Scientist: A tryptophan stands out on a helix of our target, a DUF309 domain-containing protein from Alphaproteobacteria, amid a site rich in charged residues.

The target sequence is: MTQLPPPSDWRPPYAFLPGRTPAHEGAELAVIRATVDAVSSDRLTTTAAWTFGLDFLRDGYFWEAHEVLEAVWLALPPNSAERVLCQGLIQLANAGLKQVMQRDPAAARLRQIARDGIAEGVARGGLERLGLDPLDIEGFWQAVEHAK

The starting 94-residue minibinder is: RRRREARRIARRARRRMEEILRENGGERSNAIDLIRFFFEALDSGDDLEFVFERYARRFGEQARKSRDERDRRIFRRAYEIVAEGLEEIRALRR

Predicted starting complex, target first:
Amino acid sequence: MTQLPPPSDWRPPYAFLPGRTPAHEGAELAVIRATVDAVSSDRLTTTAAWTFGLDFLRDGYFWEAHEVLEAVWLALPPNSAERVLCQGLIQLANAGLKQVMQRDPAAARLRQIARDGIAEGVARGGLERLGLDPLDIEGFWQAVEHAK
Amino acid sequence: RRRREARRIARRARRRMEEILRENGGERSNAIDLIRFFFEALDSGDDLEFVFERYARRFGEQARKSRDERDRRIFRRAYEIVAEGLEEIRALRR
């Protein structure tokens, strides 16, 4: 029997910045990631990993978004539209992390990688497959572009 | 300096991973895709000990969990490369 994920409004006590903040001590992210193991690949959007991953991205927890979205990404079919779009969102989270760490060349490179990956995933129908709409994508970009 | 030596360790790990990519003829798989994420992490400017620790965990997890025999072999080999590099990077602190 697996531990239950935290309530949907839970957040880490701070956004982790590698080399600048302490590592998180709790098990919450591991429990969130593990929720992908209980479902088939066509139900991954019902998992806490997916829901928290999108919310972390919206709220500026970029390292944490990468952690939990990676679990979803690994469970998605290779070469699928949803896998490509999810990868783009992970790269957007990575860009946000570098932006808040003031690593501007890396942030710019990662934003371009994310833009290209998101555009491909959307063009292949990934929004519908992941239950997203274009306003969600706009919101993720705004969260990264305004991050400090 | 330790940063220069850590970069040398990282370049060697990358070369060994590039051999894996060449041996697999450009095929897409979970293992190959995770190796490409590792390359992006090496290029990000993040602390190399942190990068190696993260990817040792991920490659090791997937070597145990993957149901595809080919992927398991690639994940295990990638794990060995990164775990060896991580030990070397940690040794620089002494």
């Amino acid at each position: 029997m697996t531990q239950l994920p935290p309530p949907s409004d839970w957040r880490p006590p701070y956004a982790f910045l590698p080399g600048r903040t302490p590592a998180h001590e709790g098990a919450e992210l591991a429990v969130i990631r593990a929720t992908v193991d209980a479902v088939s690949s066509d139900r991954l959007t019902t998992t806490a990993a997916w829901t928290f991953g999108l919310d972390f991205l919206r709220d500026g927890y970029f390292w944490e978004a990468h952690e939990v979205l990676e679990a979803v990404w690994l469970a998605l079919p290779p070469n699928s539209a949803e896998r490509v779009l999810c990868q783009g969102l992970i790269q957007l989270a990575n860009a946000g992390l570098k932006q808040v760490m003031q690593r501007d060349p890396a942030a710019a490179r990662l934003r371009q990688i994310a833009r290209d990956g998101i555009a491909e995933g959307v063009a292949r129908g990934g929004l519908e497959r992941l239950g997203l709409d274009p306003l969600d994508i706009e919101g993720f970009w705004q969260a990264v572009e305004h991050a400090k | 300096r330790r940063r220069r030596e850590a970069r040398r360790i990282a370049r060697r790990a990358r070369r060994r991973m590039e051999e894996i990519l060449r041996e697999n003829g450009g095929e897409r798989s979970n293992a190959i895709d995770l190796i490409r994420f590792f390359f992006e992490a090496l290029d990000s400017g993040d602390d190399l000990e942190f990068v190696f620790e993260r990817y040792a965990r991920r490659f090791g997890e997937q070597a145990r969990k993957s149901r595809d025999e080919r992927d398991r072999r690639i994940f295990r080999r990638a794990y060995e490369i990164v775990a060896e590099g991580l030990e070397e990077i940690r040794a620089l602190r002494r």

Colleague: That is the target's W73. All the structures and outcomes here are computed, not measured in experiments.

Scientist: The binder's R54, on helix 3, hydrogen-bonds to target H66 and forms a salt bridge with E67. Is binding diminished in the R54→Y mutant?

Colleague: No; predicted binding is greatly enhanced, and this becomes the working design. Y54 lies against target W63, E67 and E70 and hydrogen-bonds to E70. The ring probably covers this partly aromatic surface better while still offering a polar tip.

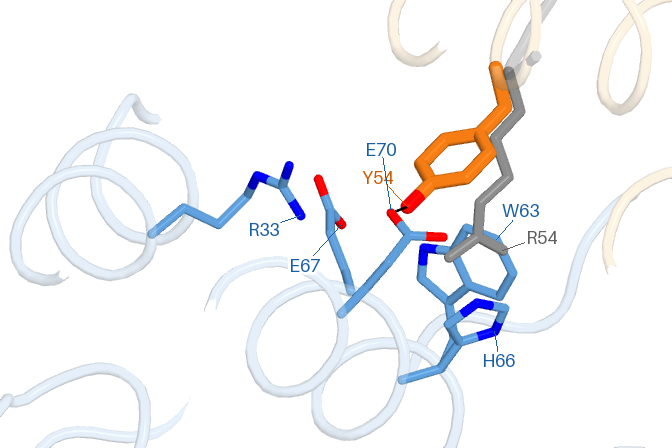
R54→Y near target W63, H66, E67 and E70, with the old side chain gray, the new one orange and target residues blue. Throughout, dashed lines are the polar contacts of just the one model drawn; the text follows the consensus of the predictions, so the two can differ.

Scientist: Binder N30 hydrogen-bonds to target L74 and R83, D46 pairs with target K98 and R103, F50 rests on target F16, P18 and W63, and K65 pairs with target D37. Should N30→Y, D46→W, F50→I and K65→Y together be considered a gain-of-binding mutant?

Colleague: No, it is predicted to lose binding heavily. No reliable bound arrangement emerges, so contacts cannot tell us which swap is responsible.

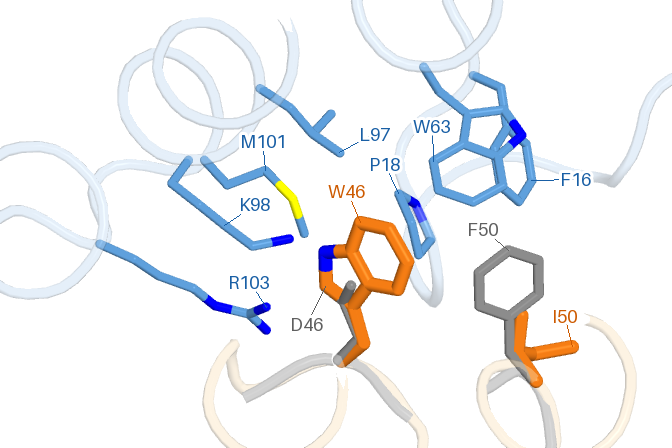
D46→W and F50→I laid onto the earlier pose, near target F16, P18, W63, K98 and R103.

Scientist: Binder D33 meets target W73 and R83, S44 meets target K98 and R103, Y54 covers the target's W63 patch, and R58 lies against target R33. What's the binding outcome of D33→E, S44→R, Y54→E and R58→Y?

Colleague: A large predicted reduction, with no trustworthy placement. E54 might repel target E67 and E70, and R44 might repel target K98, but neither is tested alone.

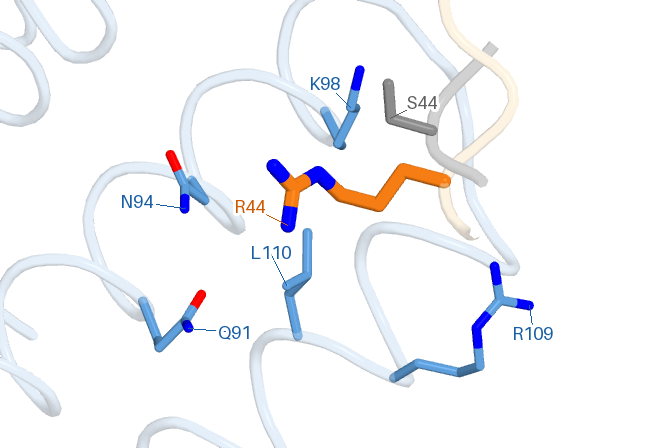
S44→R near target K98, R109 and L110.

Scientist: The binder's loop residue R28 only grazes target N79 and Q87. True or false: R28→N would boost affinity.

Colleague: False; predicted affinity stays about level. N28 still brushes N79, suggesting this position contributes little. The working design keeps R28.

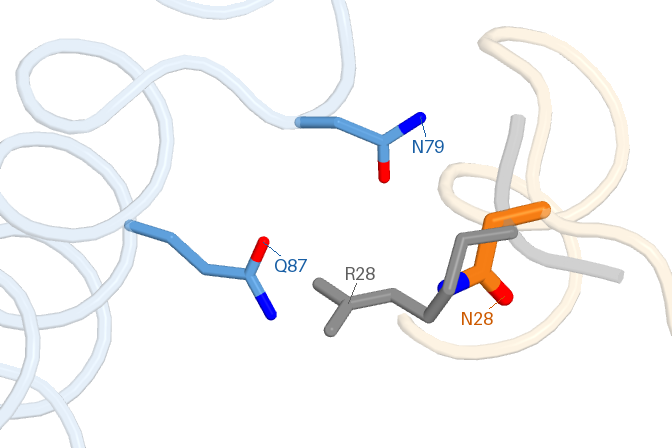
R28→N near target N79 and Q87.

Scientist: Binder E69, on helix 4, has no lasting contact with the target. Would E69→A help or hurt?

Colleague: Neither, really, in the prediction. Alanine makes no steady contact either, which likely explains it, and E69 stays.

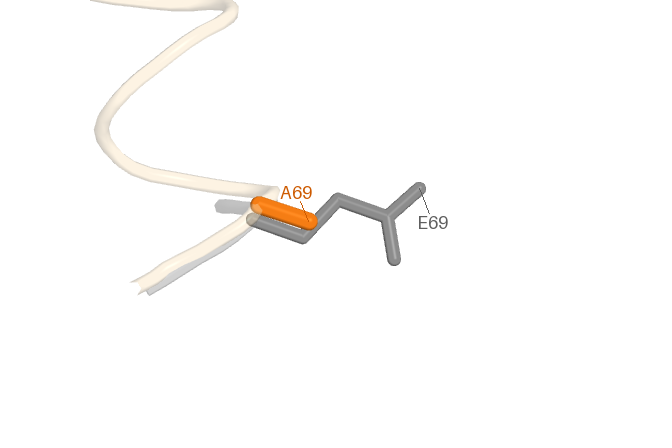
E69→A, with no target residue close enough to draw.

Scientist: Binder F37, on helix 2, nestles among target W73, Q87, I90 and Q91. Binder N30, R58 and K65 meet target R83, R33 and D37, respectively. How would N30→I, F37→W, R58→H and K65→V change engagement?

Colleague: They sharply weaken modelled engagement, leaving no dependable pose. Lost polar contacts or an oversized ring could be responsible, but the causes cannot be separated.

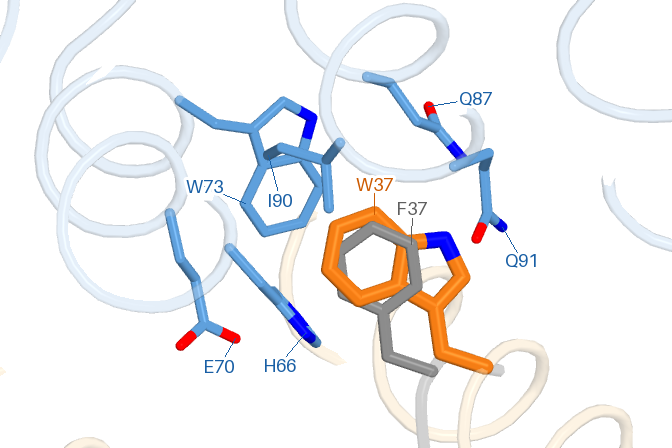
F37→W near target W73, Q87, I90 and Q91.

Scientist: The binder's loop residue D46 touches target P18 and forms salt bridges with K98 and R103. Is binding diminished with D46→F alone?

Colleague: Yes, predicted binding is greatly diminished. The binder sits differently, with F46 against target H66 and N94. A neutral ring cannot replace salt bridges, so the aspartate probably helps hold the original orientation.

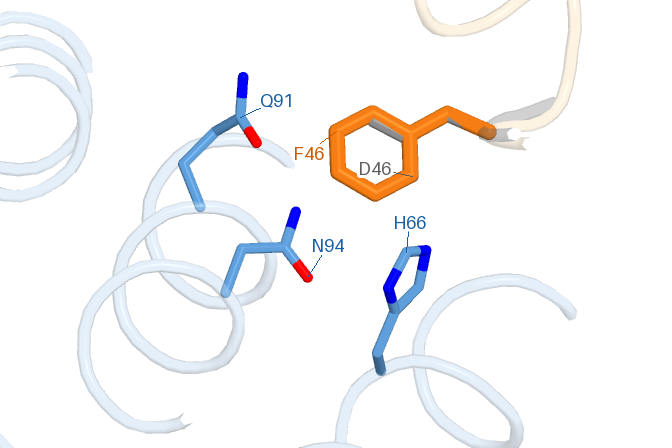
D46→F near target H66, Q91 and N94, with the old binder laid onto the new pose.

Scientist: Binder Q62, on helix 3, leans on target L74. Should Q62→M be considered a gain-of-binding swap?

Colleague: No, its computed effect is about neutral. Methionine touches the same leucine, and its greasier side chain apparently adds little. Q62 stays.

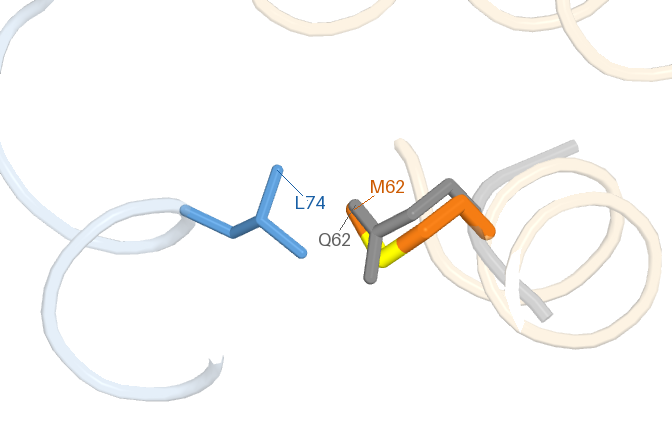
Q62→M beside target L74.

Scientist: Binder R1 has no steady target contact, and E40, on helix 2, now only skims target R109 and I113. What's the outcome of R1→G with E40→Q?

Colleague: A predicted improvement, and both enter the working design. Q40 hydrogen-bonds to target Q91 and rests against L110, while G1 gains no partner. A neutral amide plausibly suits this partly nonpolar spot better than a charge, though the swaps are not tested separately.

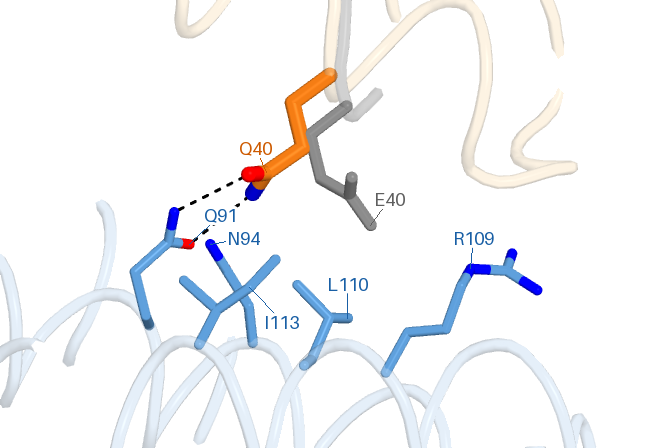
E40→Q near target Q91, R109, L110 and I113.

Scientist: Binder N30, on helix 2, hydrogen-bonds to target R83 and the L74 backbone, while Q40 holds target Q91 and L110. True or false: N30→S with Q40→E would boost affinity.

Colleague: False; predicted affinity goes down. The shorter S30 keeps target R83 but loses L74, and E40 trades its contacts for a salt bridge with target R109. Either loss may outweigh that new bridge.

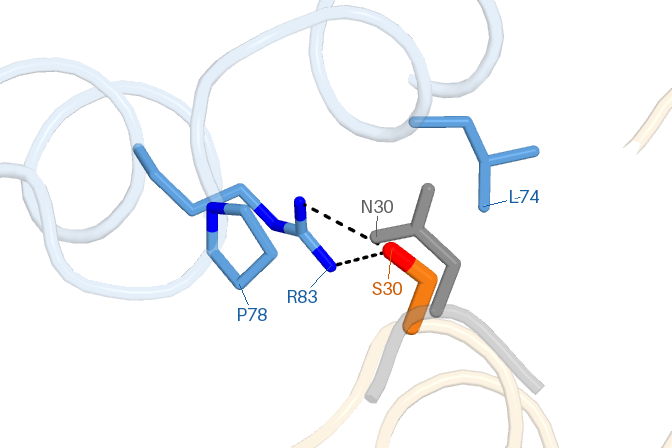
N30→S near target L74, P78 and R83.

Scientist: Binder F37 covers target W73 and I90, while R58 pairs with target E67 beside the like-charged R33. Would F37→N with R58→N help or hurt?

Colleague: Hurt, and badly, by prediction. N37 hydrogen-bonds to target E70 and Q87, and N58 to E70. Those bonds probably cannot repay the lost aromatic packing and the arginine's contacts.

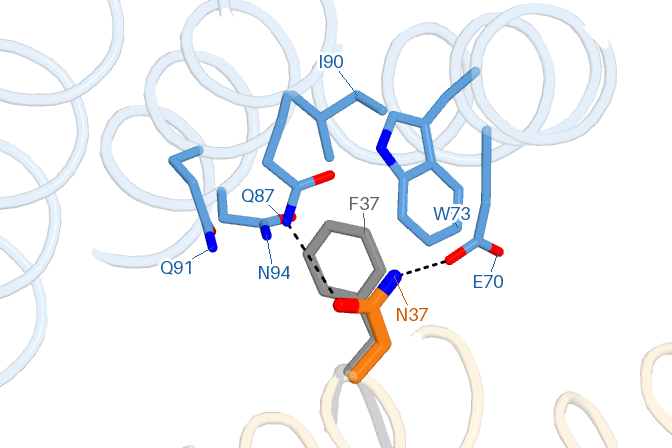
F37→N near target E70, W73, Q87 and I90.

Scientist: On binder helix 2, D33 pairs with target R83, L34 grazes target E70 and W73, F37 sits against W73 and I90, and S44 brushes target K98 and R103. How would D33→N, L34→V, F37→L and S44→I change engagement?

Colleague: They greatly weaken predicted engagement. N33, V34 and L37 all touch target W73, but the R83 bridge disappears and L37 misses target I90 and Q91. I44 gains target A106, R109 and L110, apparently too little compensation.

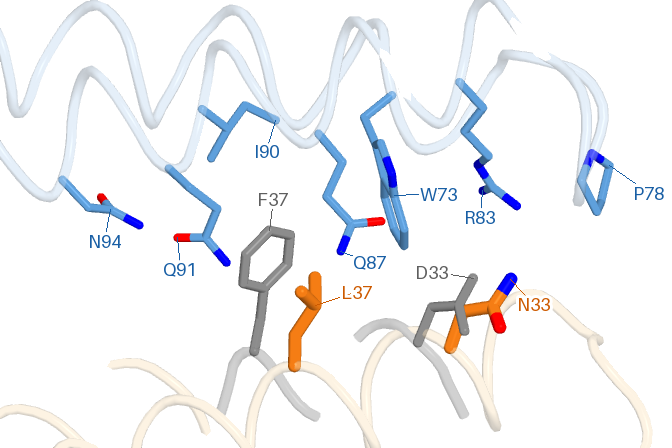
F37→L and D33→N near target W73, R83, Q87 and I90.

Scientist: On binder helix 3, F50 rests on target F16, P18 and W63, and K65 pairs with target D37. Is binding diminished with F50→G and K65→Y?

Colleague: Yes, expected binding is far weaker, and no convincing complex emerges. Glycine removes the ring and may loosen the helix, while tyrosine cannot keep the salt bridge. Either could matter.

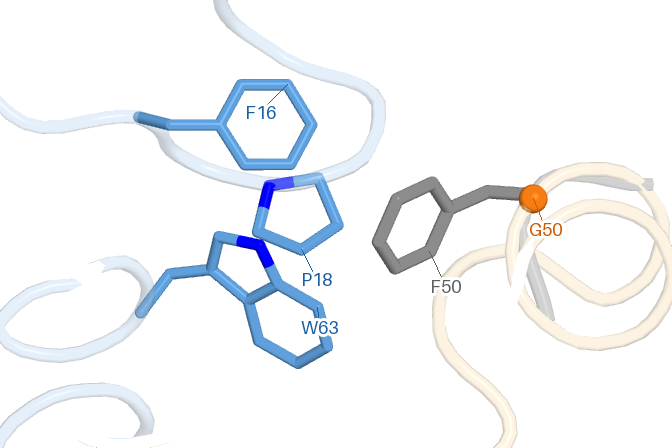
F50→G laid onto the earlier pose, near target F16, P18 and W63.

Scientist: Binder F37 lies on target W73, F50 and Y54 share target W63, and Y55 just reaches target H66 and E70. Should F37→Y, F50→N, Y54→W and Y55→R count as a gain-of-binding mutant?

Colleague: No, it is predicted to lose much of its binding. Y37 hydrogen-bonds to target H66 but leaves W73, N50 merely grazes target P18, and W54 keeps only target W63. R55 pairs with target E70, but the combined loss of packing likely dominates.

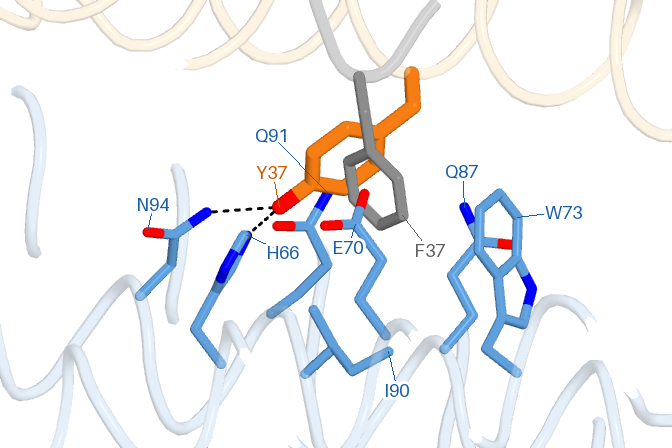
F37→Y near target H66, W73, I90 and Q91.

Scientist: Binder R12 and D68 have no steady target contacts, D33 meets target W73 and R83, and S44 lightly touches target K98 and R103. What's the outcome of R12→E, D33→E, S44→D and D68→S?

Colleague: A predicted improvement, and all four are carried forward. D44 forms a salt bridge with target R109, lies against K98 and A106, and makes a backbone hydrogen bond to R103. E33 keeps the same partners, while E12 and S68 have none. An extra acid facing this basic patch is the likeliest explanation, although no mutant isolates it.

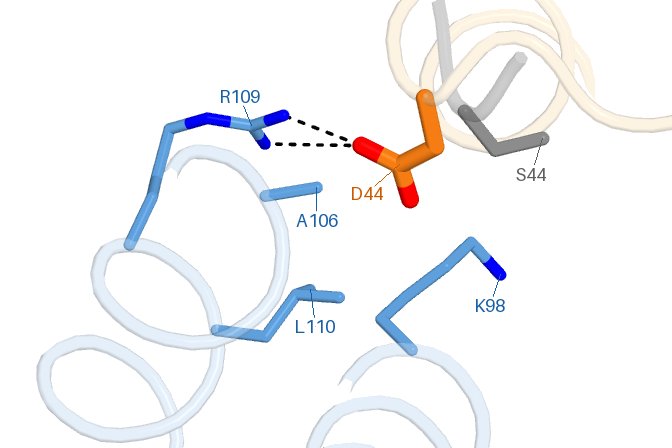
S44→D near target K98, A106, R109 and L110.

Scientist: Which design comes out best overall?

Colleague: That one, predicted to bind far better than the start and with a confidently modelled interface. It carries R1→G, R12→E, D33→E, E40→Q, S44→D, R54→Y and D68→S.

Its sequence is: GRRREARRIAREARRRMEEILRENGGERSNAIELIRFFFQALDDGDDLEFVFEYYARRFGEQARKSRSERDRRIFRRAYEIVAEGLEEIRALRR

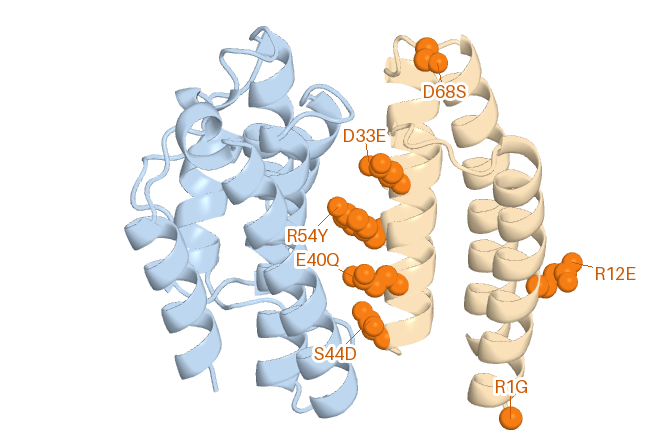
The final complex, with the target pale blue, the binder pale orange and side chains that differ from the start as orange spheres.

Scientist: So what does this target want from a binder?

Colleague: The predictions favor aromatic packing from binder helices 2 and 3: F37 on target W73 and I90, F50 on target F16, P18 and W63, and Y54 across target W63, E67 and E70. Around these they favor acids, with binder D44 and D46 facing target K98, R103 and R109, and D33 or E33 facing target R83. Amides suit binder positions 30 and 40, reaching the target's L74 backbone and Q91, while binder R58 and K65 meet target acids.

Single swaps support Y54 and D46 most directly; the rest is inferred from combined mutants. The predictions disfavor shrinking the rings or trading salt bridges for hydrophobic bulk, and show little gain from the swaps tried at binder positions 28, 62 and 69.